Nanobody substitutions against a tetratricopeptide repeat protein

The target was a tetratricopeptide repeat protein from Nocardioidaceae.

Target sequence: MSEFEFTAPRAIFMPQRGYEDAYRTAYDLLVRRFPAEALSLIEPALAEDSDHRGLLTLRAWAYMLRAQLGRAEADLRALVERDPSDAWALHGLGRVLERQFRPAEALGYLRLAAVMSDDYDHQAAVYRVEQQLARES

Starting nanobody, numbered sequentially rather than by an antibody scheme: QLQLVESGGGLVQAGGSMRLSCAASGTVTLLFAGWHRQAPGKQRELVAKIFGDDTSYDDSVKGRFTISRDNTKNTVYLQMNSLKVEDTAVYYCAAAESVRVPEVYWGQGTQVTVSS

Every structure and outcome here came from computational prediction, and none was measured in an assay.

1. In the starting binder, the first template, alanine 33 went to valine and phenylalanine 51 to valine. Ala33 in CDR1 had no stable contact; Phe51 in CDR2 rested on target Pro84, Ser85 and Met116. The pair seemed to enhance predicted affinity and was kept. Val51 touched only target Ser85, and Val33 nothing steadily, so the contacts did not explain the gain.

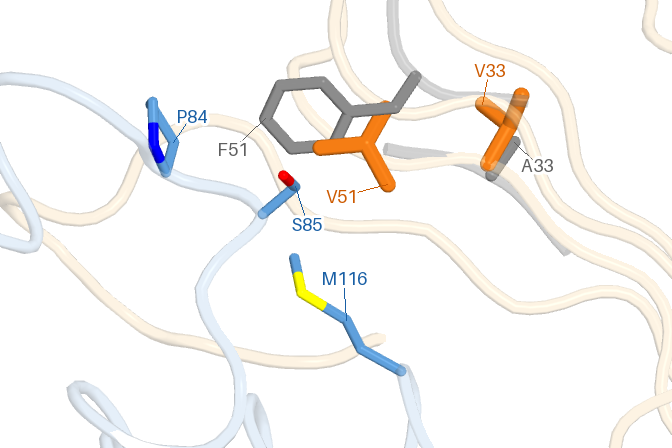
Phenylalanine 51 to valine and alanine 33 to valine, with old side chains gray, new ones orange, and target Pro84, Ser85 and Met116 blue. Throughout, dashed lines are the polar contacts of just the one model drawn; some don't hold up in repeat predictions, and the text doesn't count them.

2. Two CDR2 substitutions followed, aspartate 53 to glycine and aspartate 58 to lysine. Asp53 had no regular partner, while Asp58 lay near target Asp118. When both were introduced, the modelled complex was tighter, and this candidate became the template. Lys58 formed a salt bridge with target Asp118. Turning repulsion into attraction probably helped, though Gly53 was not tested separately.

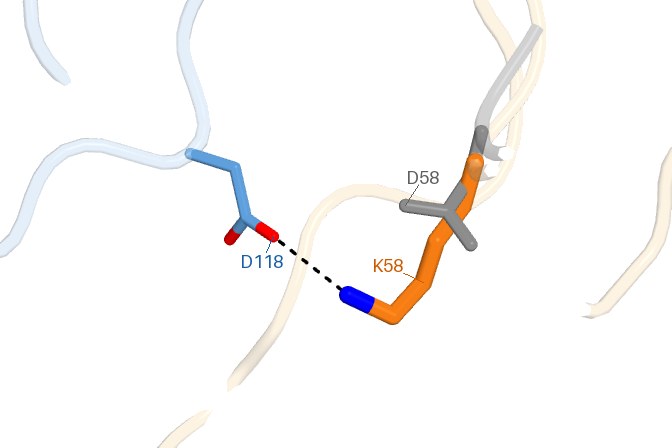
Aspartate 58 to lysine, beside target Asp118.

3. This candidate changed leucine 31 to isoleucine, phenylalanine 32 to methionine and lysine 49 to glutamate. Leu31 had touched target Pro84 and Met116, Phe32 had covered target Val115 and Met116, and Lys49 had hydrogen-bonded to that methionine's backbone. Put simply, the binder was predicted to stick far less tightly, and the template stood. Ile31 only grazed target Pro84, Glu49 lacked the hydrogen bond, and the binder's Lys58 bridge disappeared. Glutamate, normally unable to donate such a bond, was plausibly a poor replacement.

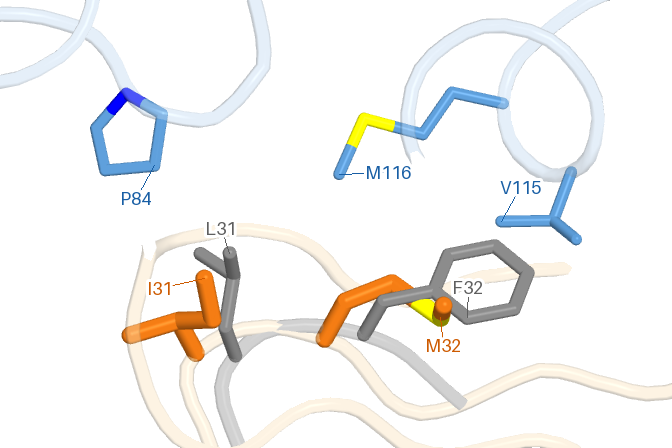
Phenylalanine 32 to methionine and leucine 31 to isoleucine, with target Pro84, Val115 and Met116.

4. Next came phenylalanine 32 to leucine, lysine 49 to leucine and valine 104 to tyrosine. The first two had gripped the target's Val115–Met116 patch; Val104 in CDR3 had met target Arg111, Leu112 and Val115. The set seemed to diminish computed affinity greatly and was dropped. The binder shifted, its Leu32 and His36 lost target Val115, and the hydrogen bonds from positions 36 and 49 vanished. The altered side-chain sizes may have unseated it.

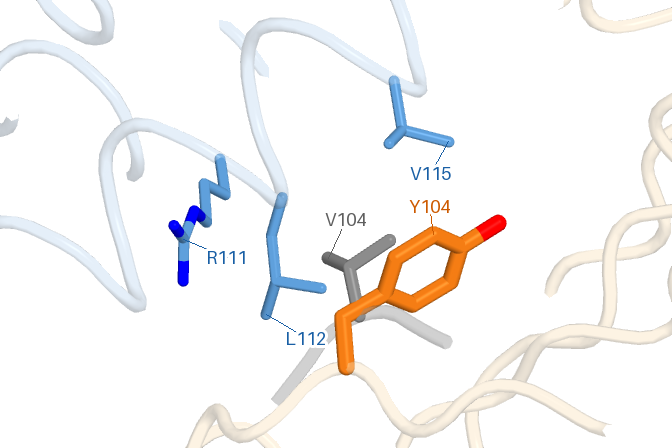
Valine 104 to tyrosine, with target Arg111, Leu112 and Val115.

5. Leucine 31 to glycine was paired with valine 99 to isoleucine in CDR3. Both old residues had touched target Pro84, and Leu31 also target Met116. With these introduced, the predicted complex was weaker, so neither was kept. Ile99 reached target Met116, but Gly31 made no lasting contact, suggesting that the extra carbon could not make up for a missing hydrophobic side chain.

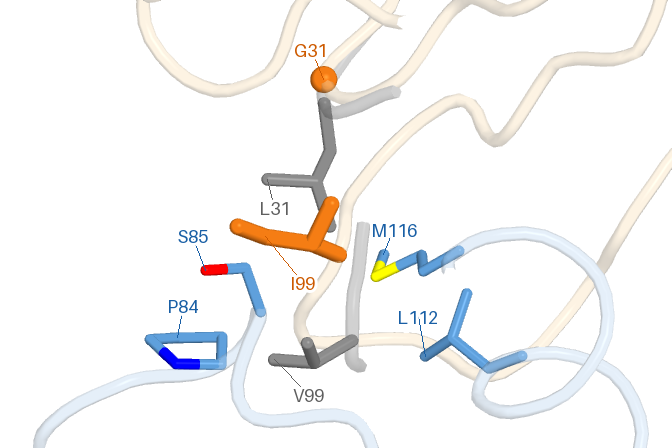
Valine 99 to isoleucine and leucine 31 to glycine near target Pro84 and Met116, with the old binder overlaid on the new pose.

6. The substitutions were leucine 31 to methionine and, in CDR3, alanine 94 to valine and glutamate 103 to valine. Leu31 had lain against target Pro84 and Met116, Ala94 had brushed target Val115, and Glu103 had no steady partner. In short, the binder was expected to stick more tightly, and it became the template. Met31 added target Leu112, Val94 settled against target Val115, and Val103 stayed unengaged. Fuller hydrophobic coverage was a likely reason, though no substitution was isolated.

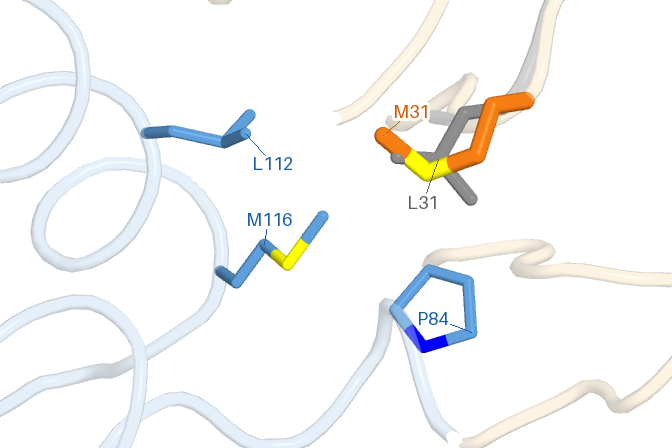
Leucine 31 to methionine, with target Pro84, Leu112 and Met116.

7. This candidate took lysine 58 to leucine, serine 98 to glycine and arginine 100 to methionine. Lys58 and Arg100 had bridged to target Asp118 and Glu81 respectively; Ser98 had skimmed target Leu112. The combination appeared to reduce predicted affinity and was set aside. Met100 made a backbone hydrogen bond to target Tyr109, but both salt bridges were gone. Losing either, or loosening CDR3 with glycine, could have been responsible.

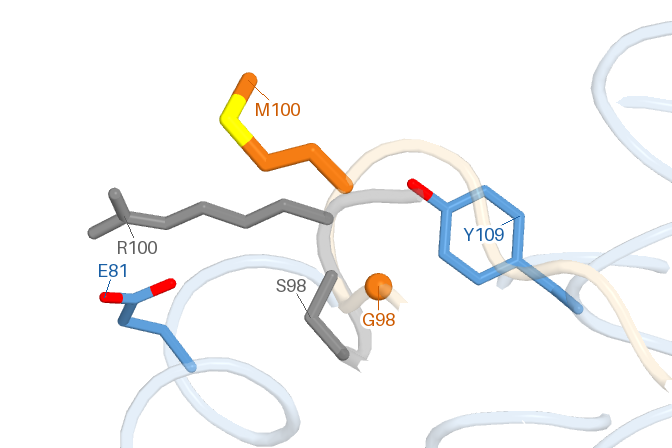
Arginine 100 to methionine and serine 98 to glycine, with target Glu81 and Tyr109.

8. Methionine 31 went to tyrosine and valine 99 to glutamine. Met31 had spanned target Pro84, Leu112 and Met116; Val99 had touched target Val80 and Pro84. Once these were introduced, the computed complex was weaker, and the template remained. Tyr31 kept the same partners, but Gln99 disengaged and the binder's Arg100 bridge broke. A polar amide perhaps suited that nonpolar patch poorly.

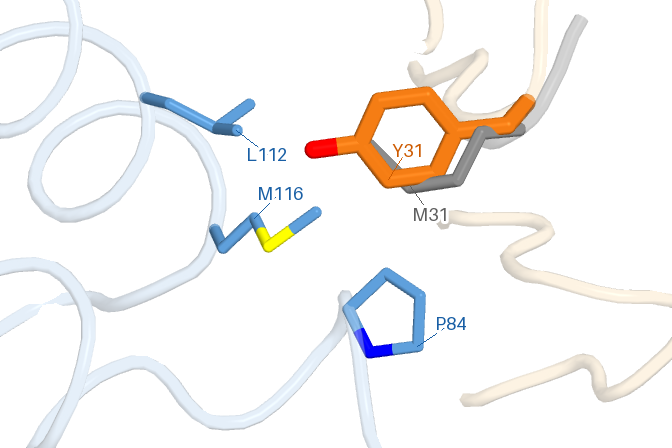
Methionine 31 to tyrosine, with target Pro84, Leu112 and Met116.

9. Valine 51 to isoleucine, valine 94 to tryptophan and proline 102 to arginine came together. Val51 by then touched target Pro84, Ser85 and Met116; Val94 met target Val115, and Pro102 target Gly108 and Tyr109. Put simply, the modelled binder held far less tightly and was discarded. All three new residues made contact, but binder Met31 lost target Pro84 and Met116, and binder Phe32 lost target Val115. The added bulk probably displaced CDR1.

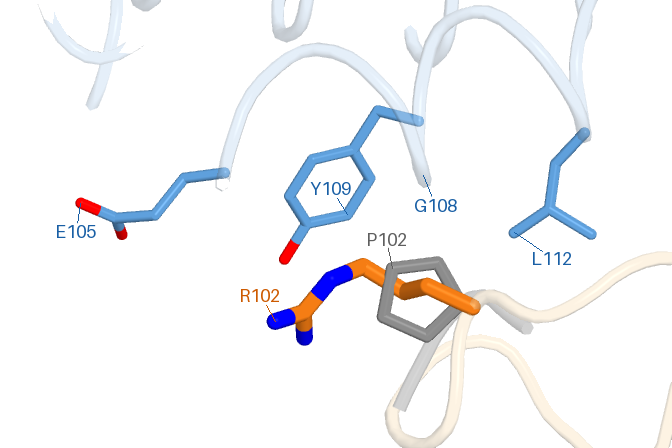
Proline 102 to arginine, with target Gly108, Tyr109 and Leu112.

10. Aspartate 54 to serine in CDR2 accompanied arginine 100 to serine. Only Arg100 had a stable partner, target Glu81. The pair seemed to leave predicted affinity about intact, and the template was retained. Ser54 made no steady contact and Ser100 merely brushed target Tyr109. The lost bridge thus looked dispensable, pointing toward Lys58 or Ser98 as the costlier loss in candidate 7.

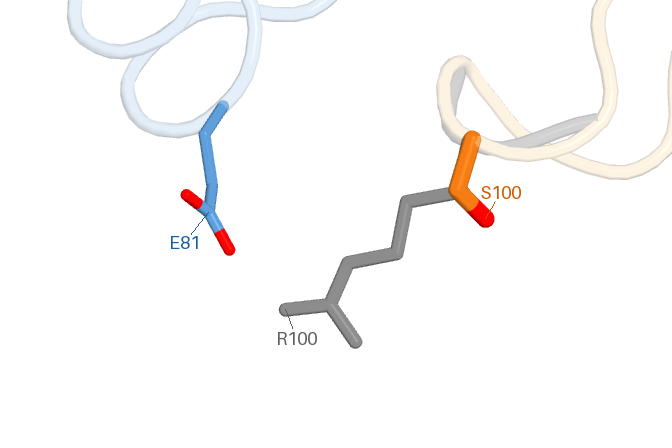
Arginine 100 to serine, with target Glu81.

11. Phenylalanine 32 went to tyrosine and serine 98 to valine. Phe32 had covered target Val115 and Met116, while Ser98 had grazed target Leu112. When these were introduced, the predicted complex was weaker, and neither was carried forward. Tyr32 gained target Leu112 and a hydrogen bond to the target's Val115 backbone, but binder Met31 lost target Met116 and the Lys58 bridge opened. Accommodating the hydroxyl may have cost more than it returned.

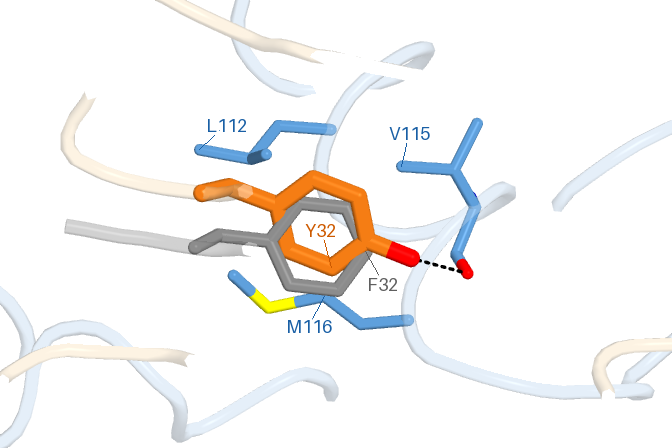
Phenylalanine 32 to tyrosine, with target Leu112, Val115 and Met116.

12. This candidate combined phenylalanine 32 to tyrosine, valine 94 to leucine and valine 104 to lysine. All three old residues had pressed against target Val115. In plain terms, the binder was predicted to stick far less tightly, and the template stayed. No reliable pose emerged, so crowding and a charge on a hydrophobic patch were only possible explanations.

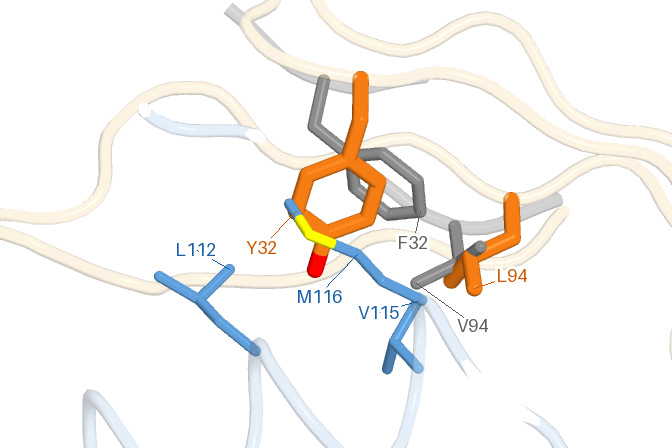
Phenylalanine 32 to tyrosine and valine 94 to leucine, with target Leu112, Val115 and Met116.

13. The substitutions were phenylalanine 32 to asparagine, proline 102 to glutamate and valine 104 to leucine. The old residues had lined the target's helical stretch from Gly108 to Met116. The set seemed to diminish computed affinity sharply and was rejected. The binder could not be placed with confidence; polar replacements for two nonpolar contacts were a plausible cause.

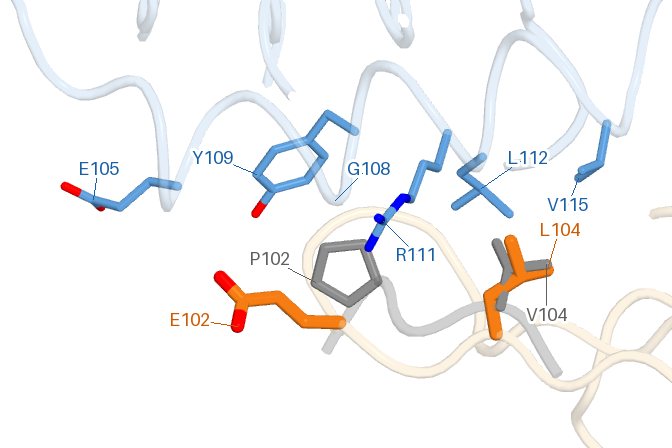
Proline 102 to glutamate and valine 104 to leucine, overlaid on the template's pose beside target Gly108, Tyr109, Leu112 and Val115.

14. Phenylalanine 32 to isoleucine was paired with arginine 100 to serine. Phe32 had contacted target Val115 and Met116, and Arg100 target Glu81. With both introduced, the modelled complex was far weaker, and the template held. Ile32 kept only target Met116, and binder Met31 slipped off target Pro84 and Met116. Since candidate 10 had tolerated Ser100, exchanging the flat ring for a smaller, branched side chain was the likely cause.

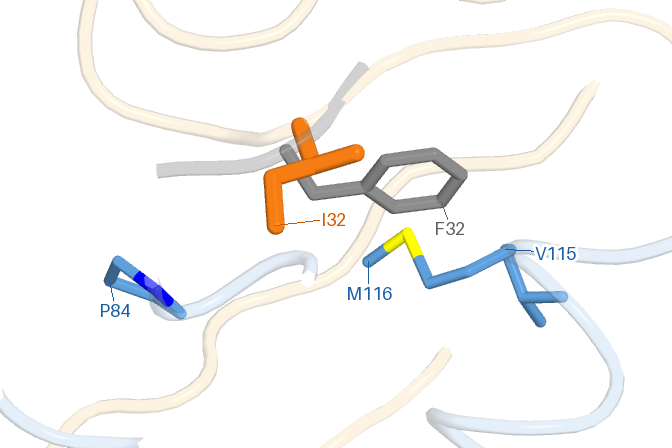
Phenylalanine 32 to isoleucine, with target Pro84, Val115 and Met116.

15. Valine 94 went to alanine and arginine 100 to serine. Their partners had been target Val115 and Glu81 respectively. Put simply, the binder was predicted to stick about as before, and the template was unchanged. Ala94 scarcely reached target Val115, Ser100 had no stable contact, and binder Leu46 lost its backbone hydrogen bond to target Asp118. Neither Val94 nor Arg100 appeared essential.

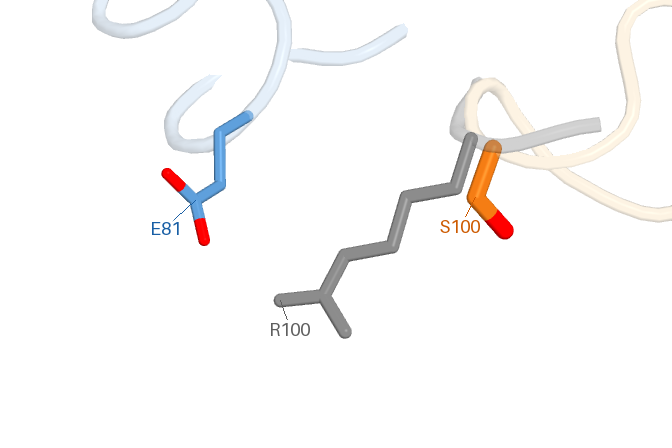
Arginine 100 to serine, near target Glu81.

Candidate 6 was the best overall, with far better predicted binding than the start and a confidently modelled interface. It carried Met31, Val33, Val51, Gly53, Lys58, Val94 and Val103.

Final sequence: QLQLVESGGGLVQAGGSMRLSCAASGTVTLMFVGWHRQAPGKQRELVAKIVGGDTSYKDSVKGRFTISRDNTKNTVYLQMNSLKVEDTAVYYCVAAESVRVPVVYWGQGTQVTVSS

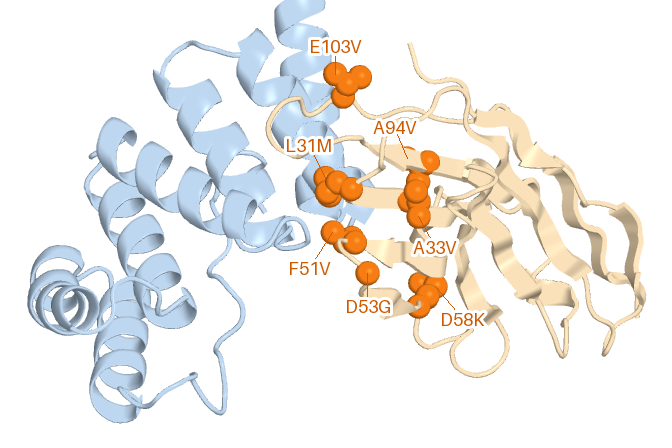
The whole final complex, with the target pale blue, the binder pale orange and side chains differing from the start as orange spheres.

The predictions favored close hydrophobic coverage of target Pro84, Leu112, Val115 and Met116. On the binder, the clearest preference was phenylalanine at 32: every candidate replacing it fared worse, although each carried other substitutions. The favored set also had flexible methionine at 31, compact valines at 51, 99 and 104, and proline at 102. Around these, binder His36 and Lys49 hydrogen-bonded to the target backbone, and a positive charge at 58 faced target Asp118. Binder position 94 accepted alanine or valine, and 100 arginine or serine. With the caution that substitutions came in groups, the predictions argued against removing the side chain at 31, replacing the lysines at 49 and 58, adding much bulk at 94 or 104, and placing polar or charged residues at 99, 102 or 104.